User: The target is a YlbF family regulator from Tepidibacter: MNNKTKELVEFICDTDEFMNLKNAKRNIDKNKNLKKQVDDFKKRQLKMQKSKLSKEQLNSEMMRLNNDFKALHEIPQVTEFFQSTKEFNNMMFNLFKEINILLDSKLNSKK

The starting binder is a nanobody: QVQLVESGGGLVQAGGSLRLSCGASGTPFKPEYWGWYRQASGKQRELVASITRDGTTNYADSVKGRFTISRDNAKNTVYLQMNSLKPEDTAVYYCKADIDIVGFLLRYWGQGTQVTVSS

The two are predicted to dock like this:
């Protein structure tokens, strides 16, 4: 089981989708200011999700996050990272879909 | 392509109830966060209710005691049960999901569903 899981992860890491995602993240991390902006945005998303803010504070923070997200998305390295993440998601979705199809076939098999 | 699709909106008399649903498709990853937001005509979009993966909920003061958010992780779906509806609840309601994909939170919005509460 553990060896088979490692083999699956190695397969995923060898896909173009994962390699593109890794390269896009590296390109963000090379730029100290850009890395800080992306990391700070993620921290604010997590804080908003877990904090009990007043209605006014939540609405204000949501508007600021939306504006900052839009501004970040215009930076080419960030755009490439978002796109690579979406493509990786799509590949992983198809992989899990195929796994489910094969498992369903096995459950319905007489063998 | 991740898609969020809301349903359950409509026209209802004051004091009535509606149940909104929003399903996520196109991803094997479970949302870390679901939120229901609403936008009345001419106003800013505002948070109504939210729920995290661990089940922690948050509600706007204007809906506490009347609205209940819940999630069904097996179906990748969030619900908003809206009871004792008032005309001021009239708005387009949007679901939002934040999905963690290998350590990065992607934000997704639904297209919205209209809720209209008549007096």
């Amino acid at each position: 089981m553990n060896n088979k899981t490692k083999e699956l992860v190695e397969f995923i890491c060898d896909t173009d989708e994962f390699m593109n995602l890794k390269n896009a993240k590296r390109n963000i991390d090379k730029n100290k200011n850009l890395k800080k902006q992306v990391d700070d945005f993620k921290k604010r998303q997590l804080k908003m999700q877990k904090s009990k803010l007043s209605k006014e504070q939540l609405n204000s923070e949501m508007m600021r996050l939306n504006n900052d997200f839009k501004a970040l998305h215009e930076i080419p390295q960030v755009t490439e990272f978002f796109q690579s993440t979406k493509e990786f998601n799509n590949m992983m979705f198809n992989l899990f879909k195929e796994i489910n199809i094969l498992l369903d076939s096995k459950l319905n098999s007489k063998k | 392509q991740v898609q969020l699709v809301e349903s359950g909106g409509g026209l209802v008399q004051a004091g009535g109830s509606l149940r909104l649903s929003c399903g996520a498709s196109g991803t094997p990853f479970k949302p870390e966060y679901w939120g229901w937001y609403r936008q009345a005509s001419g106003k800013q979009r505002e948070l109504v209710a939210s729920i995290t993966r661990d089940g922690t909920t948050n509600y706007a003061d204007s809906v506490k005691g009347r609205f209940t958010i819940s999630r069904d992780n097996a179906k990748n779906t969030v619900y908003l049960q809206m009871n004792s509806l008032k005309p001021e609840d009239t708005a387009v309601y949007y679901c939002k999901a934040d999905i963690d994909i290998v350590g990065f939170l992607l934000r997704y919005w639904g297209q919205g569903t209209q809720v209209t509460v008549s007096s």

Where does it sit?

Advisor: It lies across the target's helices. CDR1 meets target N89, M92, F93 and F96. CDR3 touches both aromatic target residues, including F81, F82 and F88, and polar ones, including Q45, Q49 and N66. The framework reaches target K55, L58 and M62.

All structures and outcomes here are computed predictions, and real binding may differ. Each mutant is compared with its parent, the best design so far.

User: G103S with L105T would impair recognition of the target. True?

Advisor: True, predicted recognition is severely impaired. In the parent's CDR3, G103 makes a backbone hydrogen bond to target K42, and L105 rests against target Q45 and L46. The mutant cannot be placed reliably. Serine may restrict the loop, or threonine may cover too little surface.

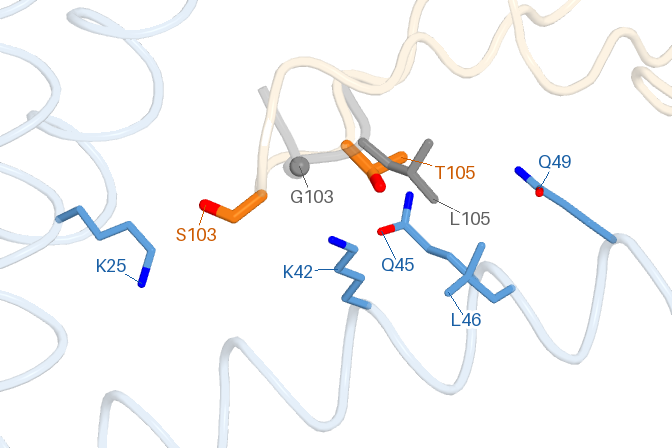
G103S and L105T on the parent's pose near target K42, Q45 and L46, with old side chains grey, new ones orange and target residues blue. Throughout, dashed lines are the polar contacts of just the one model drawn; the description keeps to bonds found in a majority of the models.

User: Does binding get worse or better with T27A and N58M?

Advisor: Far worse, the prediction says, with no dependable pose. Alanine lacks the hydroxyl of CDR1's T27, which hydrogen-bonds to target N89, while CDR2's N58 only grazes target S51, K52 and L53. Losing that bond is a plausible cause, though neither change is tested alone.

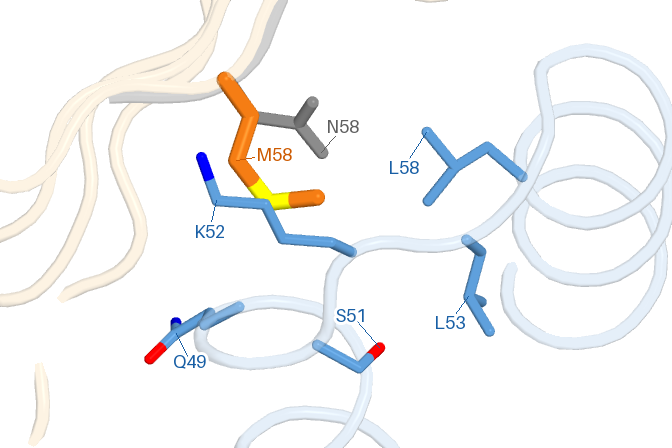
N58M on the parent's pose, near target S51, K52 and L53.

User: Does D100L with R107D favour binding or disfavour it?

Advisor: It strongly disfavours predicted binding, and no clear pose emerges. In CDR3, D100 has no lasting target contact, but R107 lies against target F41 and Q45 and hydrogen-bonds to N66. A short, acidic aspartate probably cannot span those partners.

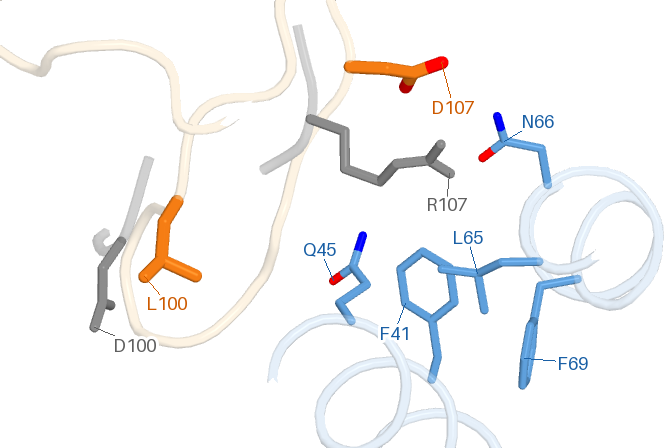
R107D and D100L, with target F41, Q45 and N66.

User: If we swap in G26S, T27D and L105F, does the binder hold on any differently?

Advisor: Yes, it is predicted to lose hold badly. The parent engages target N89 through both G26's backbone and T27, and target Q45 and L46 through L105. CDR1 and CDR3 are altered together, and without a trustworthy pose the cause stays open.

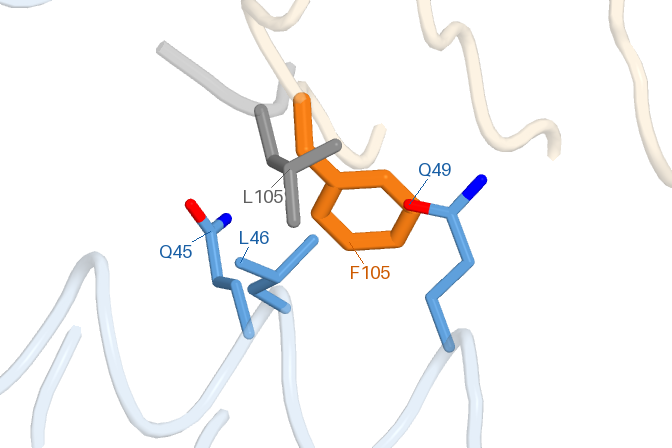
L105F beside target Q45, L46 and Q49.

User: Do F29Y, V102L, L106I and R107Y leave binding unchanged?

Advisor: No, predicted binding goes up, and this becomes the parent. Y107 keeps the hydrogen bond to target N66 and trades F41 and Q45 for F69. I106 adds target F82 to its T85 contact, L102 stays on target F88, and CDR1's Y29 keeps target N89 but eases off M92. Framework Q44 also reaches target M63. Better packing on the target's aromatic rings may explain the gain.

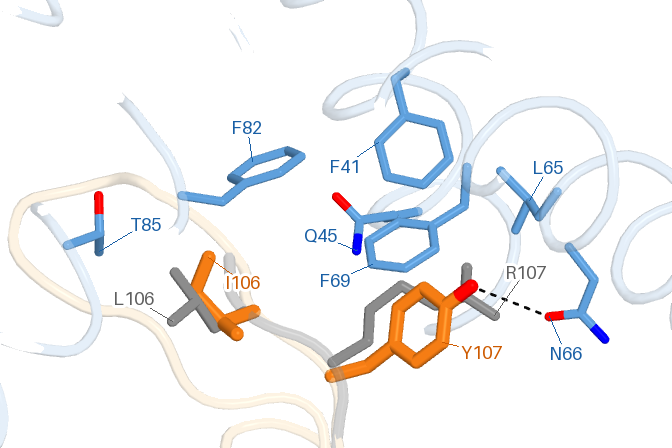
R107Y and L106I among target N66, F69, F82 and T85.

User: G26D with G103T would impair recognition. True?

Advisor: True, modelled recognition falls sharply, leaving no settled pose. Both glycines make backbone hydrogen bonds, G26 to target N89 and G103 to target K42. Glycine allows backbone shapes that other residues resist, which these loops may need.

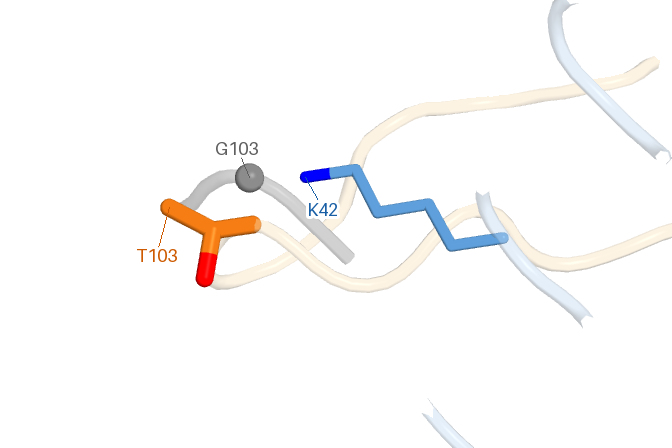
G103T on the parent's pose, beside target K42.

User: Is binding worse or better with Y33R and F104Y?

Advisor: Better, by prediction, and both changes carry forward. In CDR3, Y104 retains target K25 and F81 and adds K42; a ring with a polar tip plausibly suits a site made of phenylalanine and lysines. CDR1 position 33 moves from target Q49 to M62. The framework shifts too: Y37 moves from target M62 to M63 and L47 gains target N59 and M62, while Q44 loses target M63 and E46 its salt bridge to target K55.

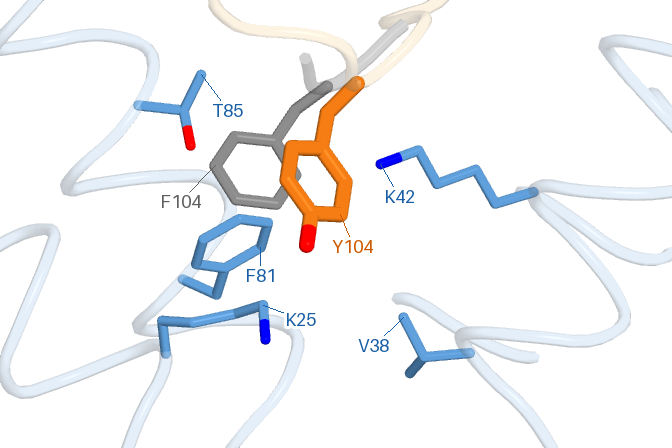
F104Y among target K25, K42 and F81.

User: Do K96R and L105E favour binding or disfavour it?

Advisor: They disfavour it in the prediction, and the binder sits differently. CDR3's K96 hydrogen-bonds to target N66, whereas R96 finds no steady partner. L105 has packing and a backbone hydrogen bond with target Q45, whereas E105 merely brushes target N59. Either loss could drive the move.

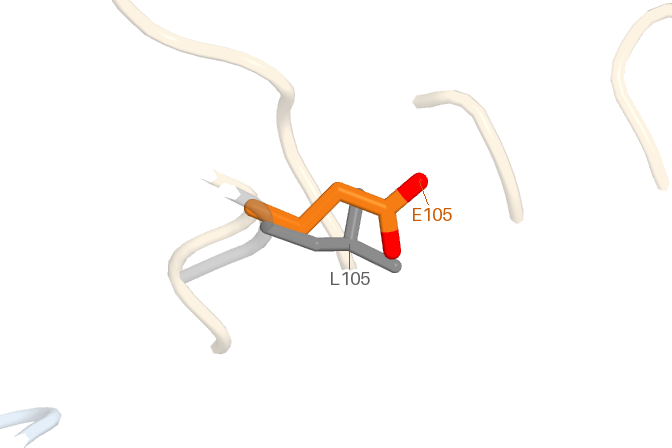
L105E with the parent laid onto the mutant's pose, and no target residue near enough to draw.

User: With Y59F, L102T, L105F and Y107W swapped in, does the binder hold on differently?

Advisor: Yes, its expected hold is far weaker and its placement uncertain. CDR2's Y59 hardly meets the target, but L102 covers target F88, L105 meets target Q45, and Y107 hydrogen-bonds to Q45 while lying against target L65, N66 and F69. Threonine offers less nonpolar surface and the larger rings may crowd the site, but their effects cannot be separated.

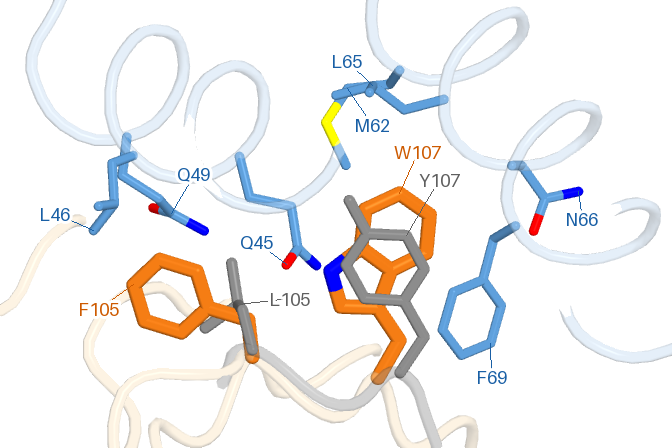
Y107W and L105F near target Q45, L65, N66 and F69.

User: Do E32K and L105Y leave binding unchanged?

Advisor: No, computed binding goes down. CDR1 position 32 only skims target Q49 with either charge. Y105 keeps the backbone bond to target Q45 and adds packing on Q49, but binder Y107 leans onto Q45 and loses target L65 and N66. That neighbour's loss may outweigh the local gain.

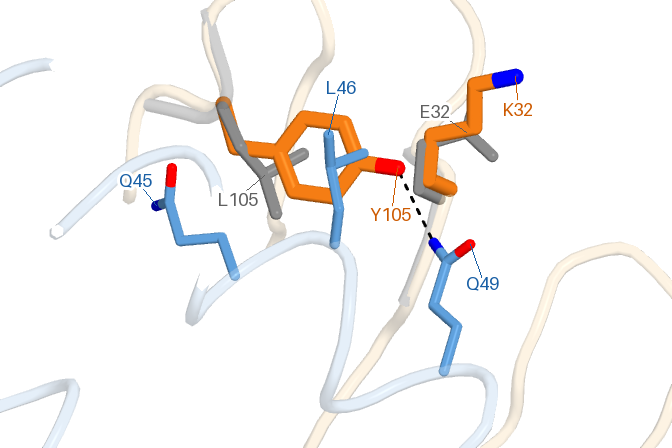
L105Y and E32K near target Q45, L46 and Q49.

User: Y29F, R33Y and Y104F would impair recognition. True?

Advisor: True, restoring these starting residues lowers predicted recognition. F29 regains packing on target N89 and M92, and Y33 returns to target Q49, which binder D98 also hydrogen-bonds. However, F104 keeps only target F81, losing K25 and K42, and framework L47 leaves target N59 and M62. This suggests the R33 and Y104 arrangement is worth more than the recovered contacts.

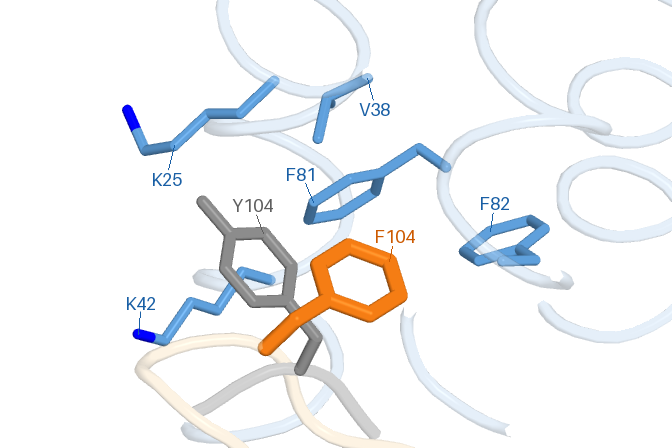
Y104F among target K25, K42 and F81.

User: Does binding get worse or better with R33H and K96T?

Advisor: Much worse, as modelled. H33 leaves target M62 and, along with binder D98, hydrogen-bonds to target Q49. T96 loses lysine's bond to target N66, probably for lack of reach. Binder Y37 and L47 lose target M63 and M62 respectively, and Y107 loses its bond to target Q45. The new bonds apparently cannot compensate.

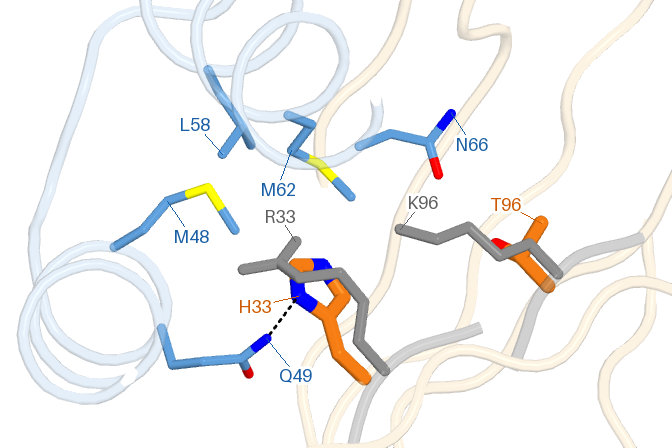
R33H and K96T near target Q49, M62 and N66.

User: Does Y104H with L105M favour binding or disfavour it?

Advisor: It is predicted to disfavour it heavily, with no reliable placement. Histidine may be too small to bridge target K25, K42 and F81 as Y104 does, and flexible methionine may sit less firmly on target Q45 than leucine.

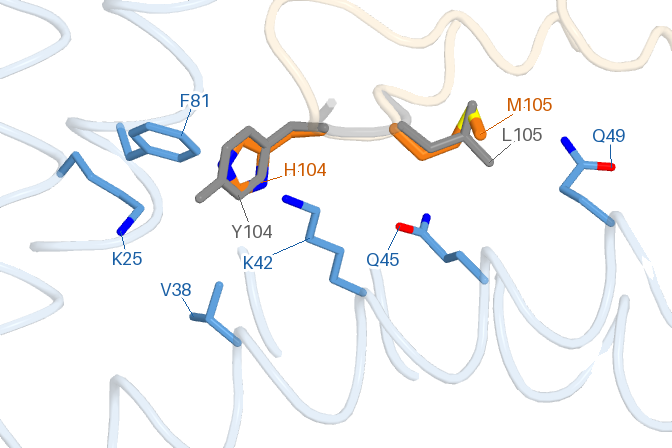
Y104H and L105M on the parent's pose, near target K25, K42, Q45 and F81.

User: If we swap in Y59W and Y107L, does the hold differ?

Advisor: Yes, the modelled hold weakens. W59 remains peripheral, just brushing target K55. L107 keeps target F69 but gives up L65, N66 and the hydrogen bond to Q45, plausibly because it lacks tyrosine's ring and hydroxyl. A new bond from binder R33 to the backbone of target M48 does not make up the difference.

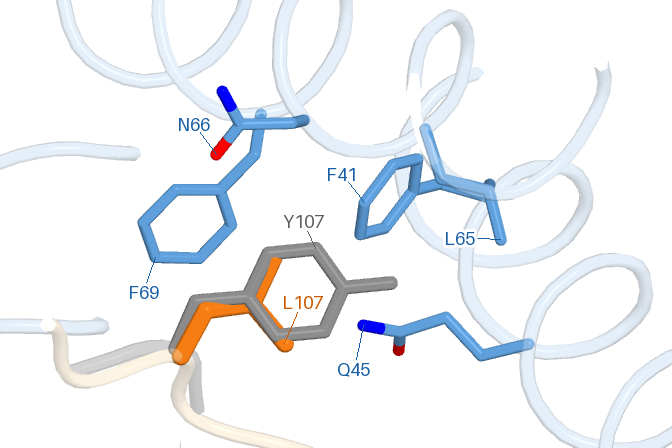
Y107L among target Q45, L65, N66 and F69.

User: Do W34M and D100L leave binding unchanged?

Advisor: No, predicted binding rises, making this the new parent. Neither CDR1 position 34 nor CDR3 position 100 touches the target steadily, before or after, so contacts do not explain it. Since D100L is tolerated here, R107D looks the likelier cause of their earlier joint failure.

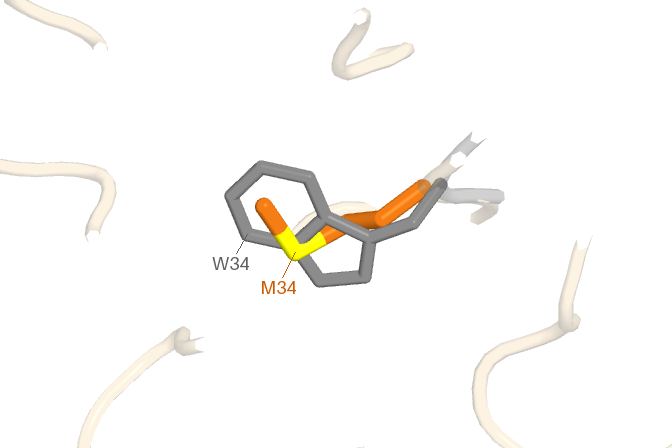
W34M, with no target residue near enough to draw.

User: E32K, R53S and L105Y would impair recognition. True?

Advisor: Not true; recognition is expected to improve, and all three are kept. K32 still skims target Q49, and CDR2 position 53 has no steady contact either way. Y105 packs against target Q45 and Q49 and bonds to Q45 through its backbone, as leucine does in this parent. Binder D98 gains a hydrogen bond to target Q49. E32K with L105Y fares worse on the earlier parent, so R53S or the M34 and L100 background presumably matters.

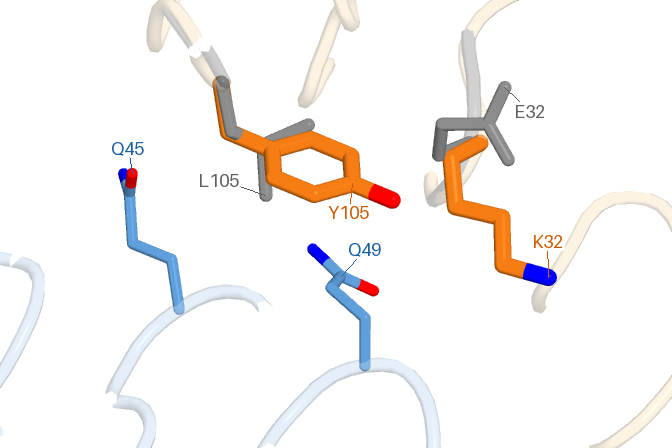
L105Y and E32K beside target Q45 and Q49.

User: Is binding worse or better with N58D, I101L, Y104R and Y107F?

Advisor: Far worse, by prediction, with no convincing pose. In the parent, N58 touches target L58 and hydrogen-bonds to N59, and CDR3's I101 rests on target T85 and N89. Besides altering these, the mutant removes Y104's ring from target F81 and drops the Y107 hydroxyl that probably bonds to target Q45. Any of the four could contribute.

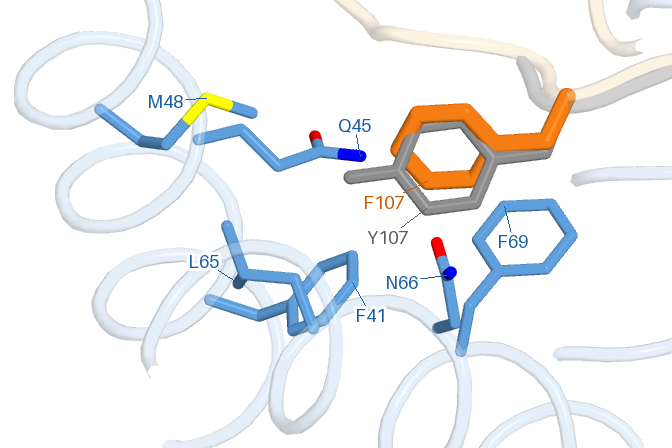
Y107F on the parent's pose, near target Q45, L65, N66 and F69.

User: Do G26M, L102P and Y108R favour binding or disfavour it?

Advisor: They greatly disfavour computed binding, and the pose is unresolved. G26 bonds through its backbone to target N89, L102 covers target F88, and CDR3's Y108 lies against target K86. Proline may distort CDR3, arginine may repel that lysine, and methionine may cost CDR1 needed flexibility.

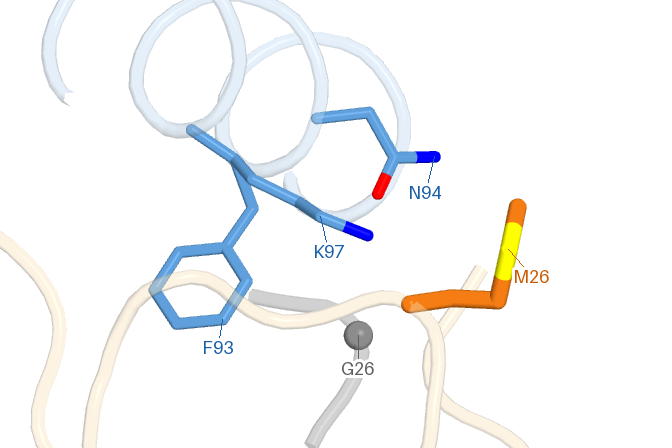
G26M near target F93, N94 and K97.

User: With P28E, I101T, G103P and Y105F, does the binder hold on any differently?

Advisor: Yes, its predicted hold is much poorer, with no credible pose. CDR1's P28 sits on target M92, F93 and F96, a nonpolar patch likely to suit glutamate badly. Threonine may pack less well than I101 on target T85 and N89, proline constrains the loop near target K42, and F105 drops a hydroxyl near target Q45 and Q49. No single change can be blamed.

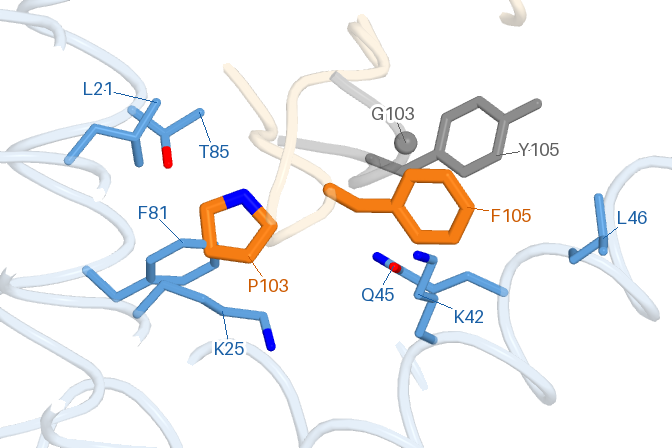
Y105F and G103P on the parent's pose, near target K42, Q45 and L46.

User: Which design comes out best overall?

Advisor: The one carrying F29Y, E32K, Y33R, W34M, R53S, D100L, V102L, F104Y, L105Y, L106I and R107Y. It has a confidently modelled interface and is predicted to bind far better than the start: QVQLVESGGGLVQAGGSLRLSCGASGTPYKPKRMGWYRQASGKQRELVASITSDGTTNYADSVKGRFTISRDNAKNTVYLQMNSLKPEDTAVYYCKADILILGYYIYYWGQGTQVTVSS

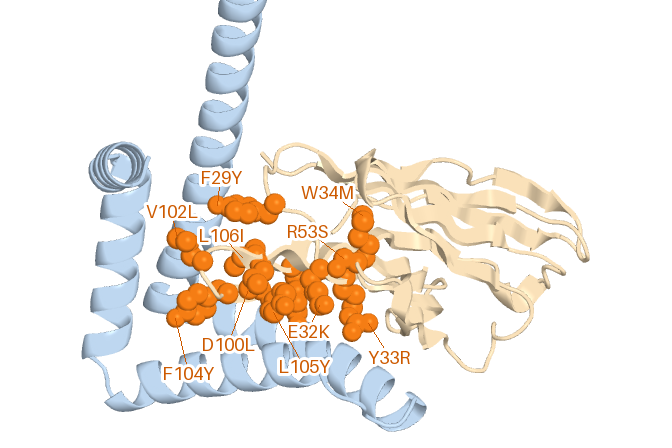
The whole final complex, with the target pale blue, the binder pale orange and side chains that differ from the start as orange spheres.

User: What does this target want from a binder?

Advisor: The predictions favour a CDR3 that combines nonpolar packing with polar tips. Aliphatic I101, L102 and I106 cover the target's F82, T85, F88 and N89. Tyrosine suits position 104, between target K25, K42 and F81, and position 107, where it spans target Q45, L65, N66 and F69. Position 105 takes leucine or tyrosine depending on background, while K96 and D98 hydrogen-bond to target N66 and Q49.

Elsewhere, the favoured design keeps G26 and T27 on target N89, P28 on the nonpolar patch, and framework Y37 and L47 on target M63 and M62, with R33 now hydrogen-bonding to target Q49.

The predictions argue against replacing binder glycines 26 and 103, shortening residues 96 or 107, or putting acidic side chains at packing positions 28, 105 and 107. Each of those changes comes bundled with others, so these cautions are inferences.